# Fitting a nanobody to a helix and loop on a bacterial orphan protein

The site on this bacterial orphan protein mixes two kinds of chemistry. Leucine and aromatic side chains lie along a helix between an aspartate and an arginine, while a neighbouring loop offers backbone groups for hydrogen bonding. A nanobody has to cover the greasy surface without leaving the polar groups buried and unpaired.

Target sequence: MNRKVRGSNFMVTSNFWNNEFPDGEYSKSADEMQYINRILSTVAAQDIPAEKRGQVADYILFSLRHETIESAFKDKLEYLLVQLQEFQAK

Starting nanobody: DVQLVESGGGLVQPGGSLRLSCAASGDFFSKAFMGWYRQAPGKQRELVATISRYGFIYYADSVKGRFTISRDNAKNTVYLQMNSLRPEDTAVYYCNAFRLLRGVPIDDYWGQGTLVTVSS

In silico complex, binder last:
């Protein structure tokens, strides 16, 4: 049962990352942010494509600062941000 | 330290447009969220728009479709294009920059503010 390592990454990888974190300028509605927060609460930093890690870190930081994260996901997204900072700090 | 220099405020009629600019130091600019906040007399400062290093943009609901934030990394400048201005947009507009530090975003910097008055 390795679907979440490779198969479920297939469901979350190219379509989600490119759709939700496109190159260039983009914005999100409240409904889109709720969707993104739910998905991000299920991934680890190494699951995020290297070229998207900066964008995901910026998204989480914005969401924490402006309190747009549902309380159920806040701890998980904070942990993810810390992991991403450690990758980038090297 | 970081310097933020705002310009472009003024008096404009309802329905008019203004473009605000904020120039920042180069080393800081490339690492920071840039943004605009505003404060009307007797009210709390509120978020208007922000733009991340990587292009993520957020707008307050009250300005969506009317205001556009952008950044020019070559000029270390962030802009706020304000169209279809209304009297309720009257406020002092502040440029803000903040950056991620390890664990907590604690570097916040603010400009002096530029007054925007929308009056018929």

Every structure and effect described here is predicted, and none comes from measurement. Residues are numbered sequentially along each chain, not by an antibody scheme.

At the start, the nanobody's CDR2 pairs with the backbone of target Y26 and reaches across to target D58. F33 in CDR1 and F98 and L100 in CDR3 lie against the helix, and framework residues meet target R65 and H66.

## 1. F98R

F98R, in CDR3, is expected to hurt relative to the starting design. The phenylalanine rests against target L61 and R65, and with arginine the nanobody cannot be placed reliably. Trading a nonpolar ring for a positive charge beside R65 is a plausible cause.

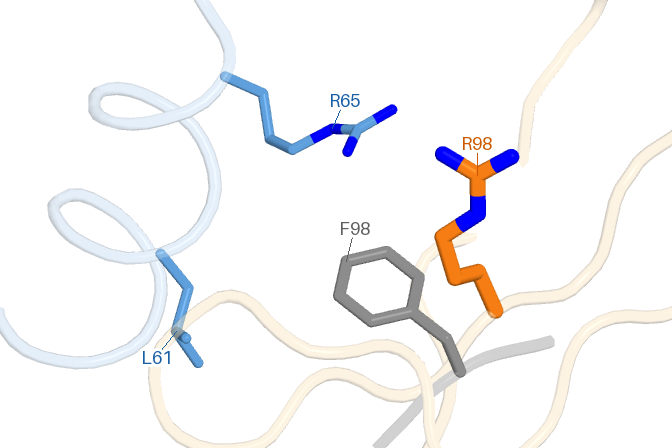
F98R beside target L61 and R65, with the old side chain gray, the new one orange and target residues blue. Each close-up shows one of several predicted models, with close polar atoms joined by dashes; the text counts only contacts that most of the models share.

## 2. F33A+I57T

Combining F33A in CDR1 with I57T in CDR2 is expected to hurt badly. Binder F33 covers target D58, L61 and F62, while I57 touches target E25 and pairs with the Y26 backbone. No dependable pose remains. Both substitutions remove nonpolar surface, and this design cannot divide the blame.

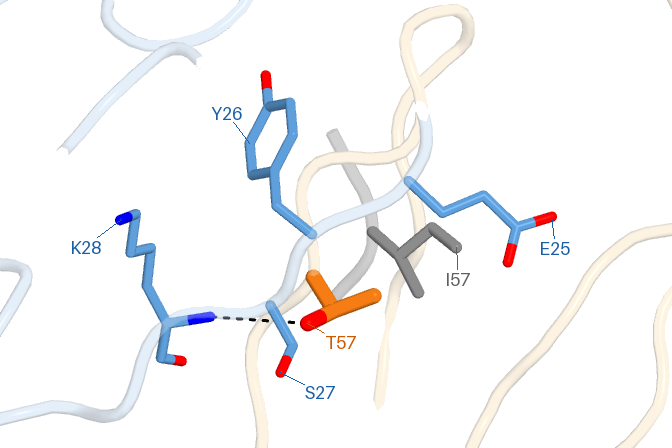
I57T with target E25, Y26, S27 and K28.

## 3. T50S

T50S, in CDR2, is expected to help greatly and becomes the running best. Threonine only grazes target F62 and H66, whereas serine sits against F62 and hydrogen-bonds to H66. Losing the methyl group probably lets the hydroxyl settle closer to the helix. Binder S52 and I57 also gain contacts, although hydrogen bonds from Y37 to target R65 and from S52 to target D58 disappear.

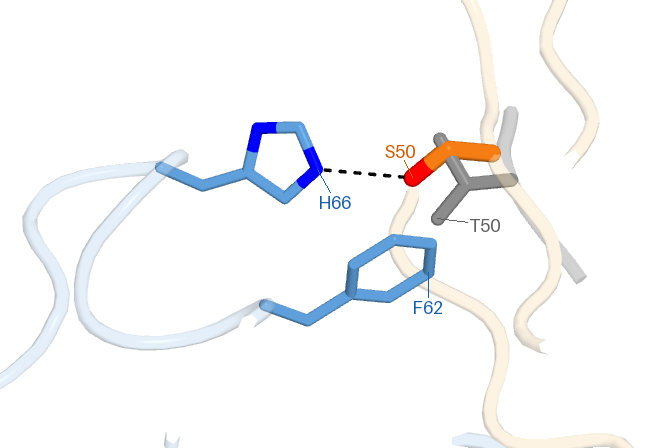
T50S with target F62 and H66.

## 4. S52L+F56L

The CDR2 pair S52L+F56L is expected to hurt severely. In the running best, S52 lies against target D58 and F62, and F56 spans target Y26, K28, Y59 and F62. The variant has no trustworthy placement. Leucine may crowd position 52, but the pair does not isolate that effect.

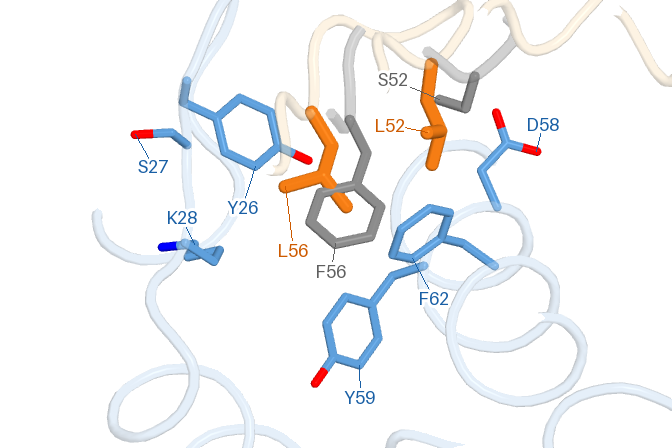
S52L+F56L with target Y26, S27, K28, D58, Y59 and F62.

## 5. S52I+R53Y

S52I+R53Y, also in CDR2, is expected to hurt. Isoleucine keeps serine's contacts with target D58 and F62, but tyrosine hardly reaches D58, where arginine makes a salt bridge. Binder S50 also loses its hold on target F62 and H66. Either the lost charge pair or the added bulk could outweigh the hydrogen bonds gained elsewhere.

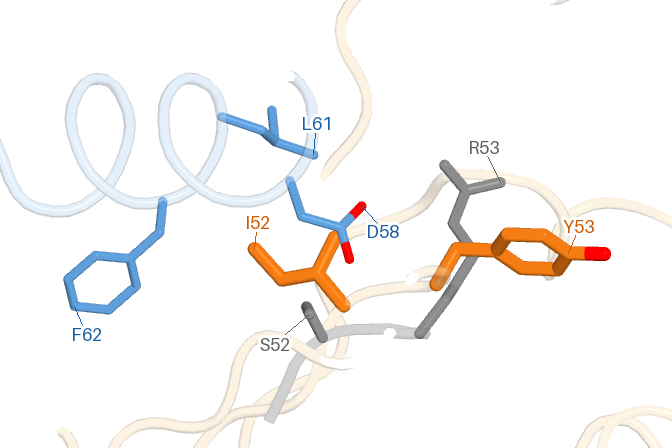
S52I+R53Y with target D58, L61 and F62.

## 6. I57T

On its own, I57T is expected to hurt a great deal. Isoleucine lies along target E25, Y26 and S27, its backbone bonded to that of Y26. Threonine loses the bond and merely brushes the target, and distant contacts with target H66 and Q85 go too. In this background, the substitution seems to unsettle how the nanobody sits.

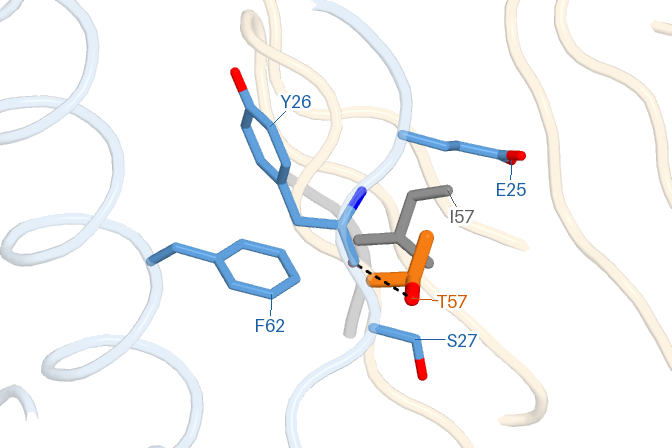
I57T with target E25, Y26, S27 and F62.

## 7. F33L

The CDR1 substitution F33L is expected to hurt markedly. The ring covers target D58, L61 and F62, whereas leucine meets F62 and R65. The salt bridge from binder R53 to target D58 also breaks, suggesting that the broad ring helps position CDR2 as well as covering the helix.

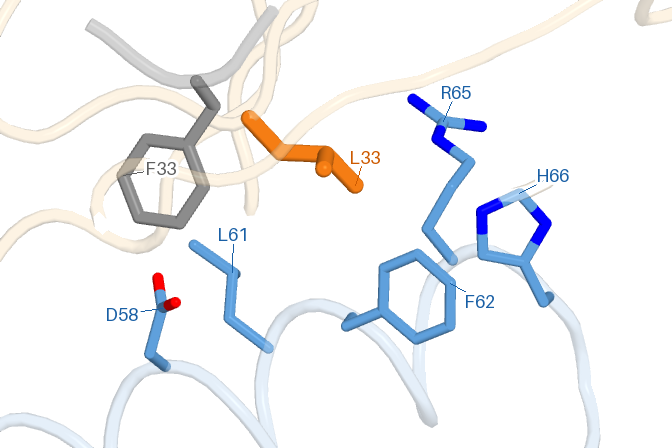
F33L with target D58, L61, F62, R65 and H66.

## 8. F56L

F56L alone is expected to help, and it joins T50S in the running best. Leucine gives up target K28 but keeps Y26, Y59 and F62. Binder S52 regains its hydrogen bond to target D58 and binder Y58 returns to target F62, though a few other contacts lapse. The smaller side chain may let CDR2 seat better. This also points to S52L as the likely trouble in design 4.

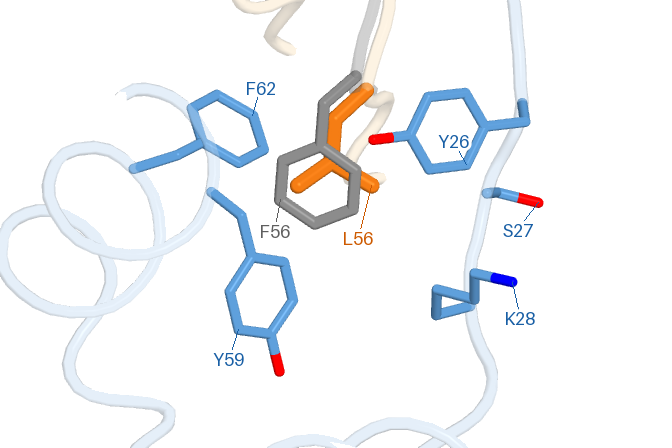
F56L with target Y26, S27, K28, Y59 and F62.

## 9. Y58E

At the end of CDR2, Y58E is expected to hurt considerably. Tyrosine leans on target F62 and H66, and glutamate retains only F62. A carboxylate is costly to strip of water and probably makes a poor cover for this aromatic patch.

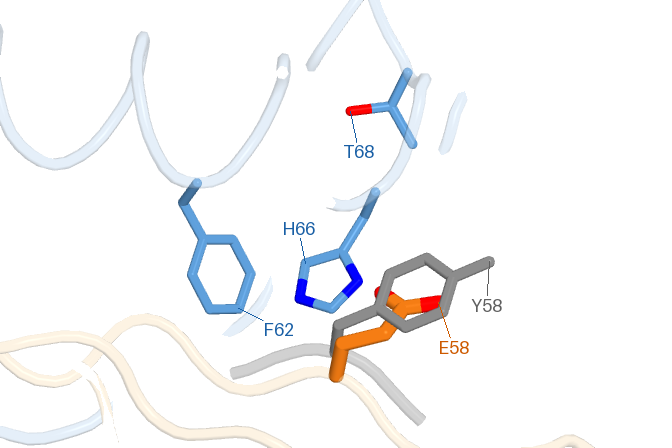
Y58E with target F62, H66 and T68.

## 10. L56Y

L56Y is expected to hurt substantially. Tyrosine keeps leucine's contacts with target Y26, Y59 and F62 and adds S27 and K28, so the contacts do not explain the result. Its bulk or a poorly satisfied hydroxyl might be responsible.

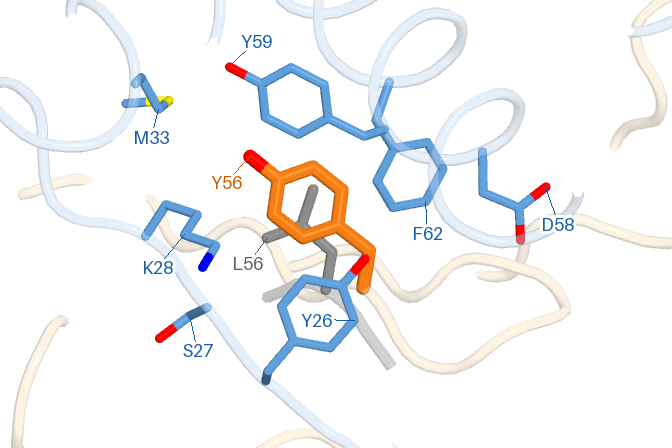
L56Y with target Y26, S27, K28, M33, D58, Y59 and F62.

## 11. R53E+Y58H

Together, the CDR2 substitutions R53E+Y58H are expected to hurt badly. Binder R53 holds target D58 by a salt bridge and a backbone hydrogen bond. Glutamate makes neither and would tend to repel the aspartate. Histidine at binder position 58 keeps target F62 but loses H66. Charge reversal is the obvious suspect, though both may contribute.

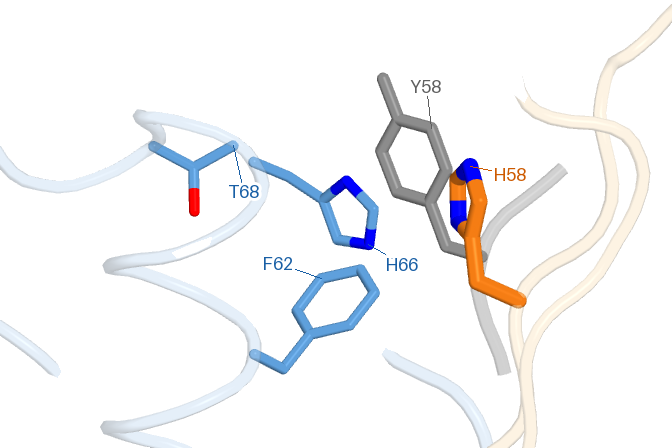
Y58H with target F62, H66 and T68.

## 12. I57T+L100F

I57T+L100F, spanning CDR2 and CDR3, is expected to help, and both substitutions pass into the running best. Threonine now preserves the backbone pairing with target Y26 and adds a side-chain hydrogen bond to that backbone. F100 touches target L61, as leucine does.

The contrast with design 6 suggests that context matters. With L56 in place, I57 has no steady side-chain contact to lose, and a hydroxyl may be more useful there. L100F is never tried alone, so neither substitution can take the credit.

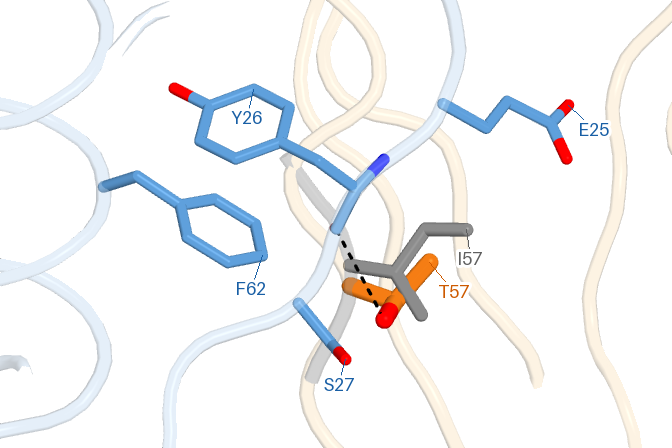
I57T with target E25, Y26, S27 and F62.

## 13. N96T

Little change is expected from N96T in CDR3, and the running best keeps asparagine. Its hydrogen bond to target R65 vanishes and threonine finds no lasting partner, while binder F33 regains target D58. That hydrogen bond appears dispensable.

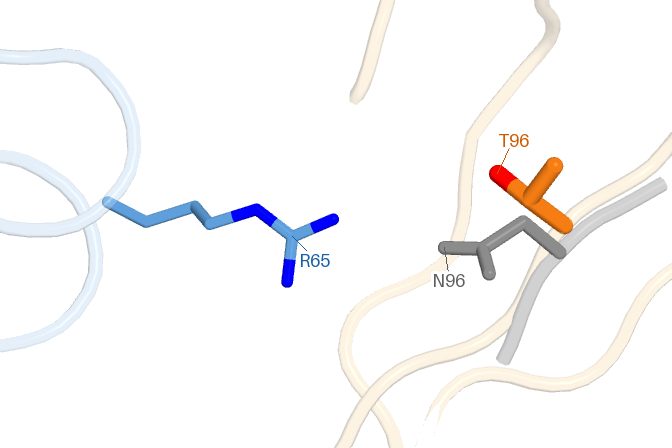
N96T with target R65.

## 14. L56R

L56R is expected to hurt severely. Leucine nestles among target Y26, S27, Y59 and F62, and the arginine variant yields no convincing complex. A long, charged side chain probably suits this largely aromatic cleft poorly, especially with target K28 nearby.

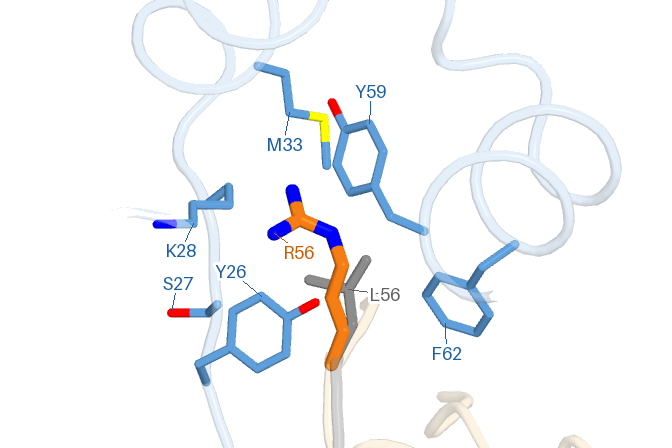
L56R laid onto the earlier design's pose, with target Y26, S27, K28, M33, Y59 and F62.

## 15. I51F+L56H

The double substitution I51F+L56H is expected to hurt greatly. It replaces the isoleucine next to target E25 and the leucine in the aromatic cleft, and the pose becomes uncertain. Histidine's polarity would fit the pattern at position 56, but a ring at 51 could also distort CDR2.

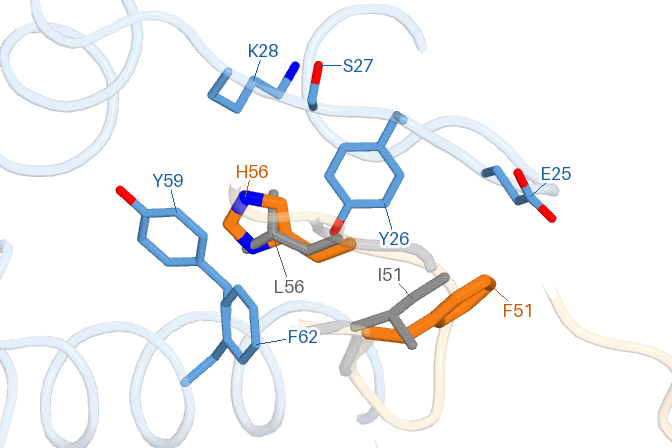
I51F+L56H with target E25, Y26, S27, K28, Y59 and F62.

## 16. S52G

S52G is expected to hurt sharply. Serine hydrogen-bonds to target D58 and touches F62, while glycine loses the bond and scarcely reaches the ring. The backbone bond from binder Y54 to target D58 goes as well, perhaps because glycine loosens the loop.

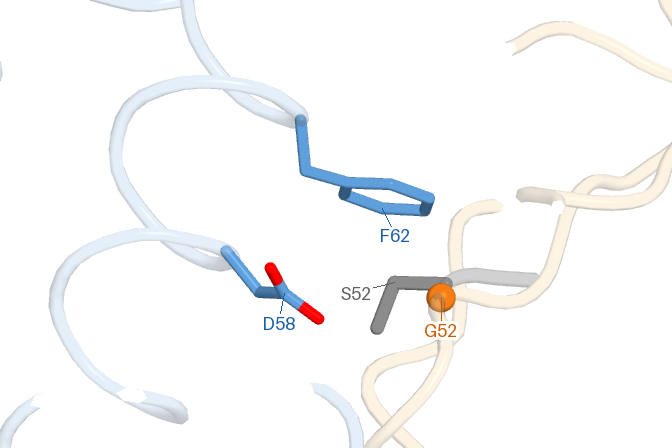
S52G with target D58 and F62.

## What this target wants from a binder

The best design overall is design 12, which carries T50S+F56L+I57T+L100F. It is predicted to be far better than the start, with a confidently modelled interface.

Final nanobody: DVQLVESGGGLVQPGGSLRLSCAASGDFFSKAFMGWYRQAPGKQRELVASISRYGLTYYADSVKGRFTISRDNAKNTVYLQMNSLRPEDTAVYYCNAFRFLRGVPIDDYWGQGTLVTVSS

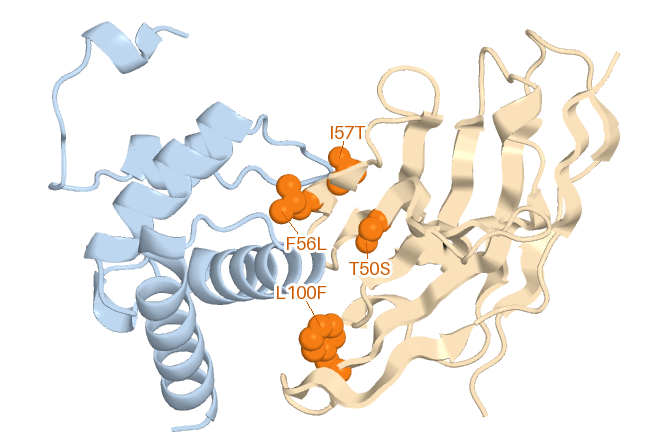
The whole final complex, with the target pale blue, the binder pale orange and side chains that differ from the start as orange spheres.

The predictions favor an interface carried by CDR2. Against the helix they prefer small hydroxyl side chains, with S50 bonding to target H66 and S52 to target D58, and a positive R53 to pair with that aspartate. The aromatic rings of binder F33, Y58 and F98 cover the helix from target L61 to H66. Leucine is the best residue tried at position 56, flanked by backbone bonds from positions 55 and 57 to target Y26. Threonine at 57 is favored only in the company of L56 and F100, while position 96 tolerates threonine.

The predictions argue against arginine at 56 or 98, tyrosine at 56, glutamate at 58, glycine at 52 and loss of the ring at 33. Bulk at 52 and removal of the positive charge at 53 also look best avoided, although that evidence comes only from paired substitutions.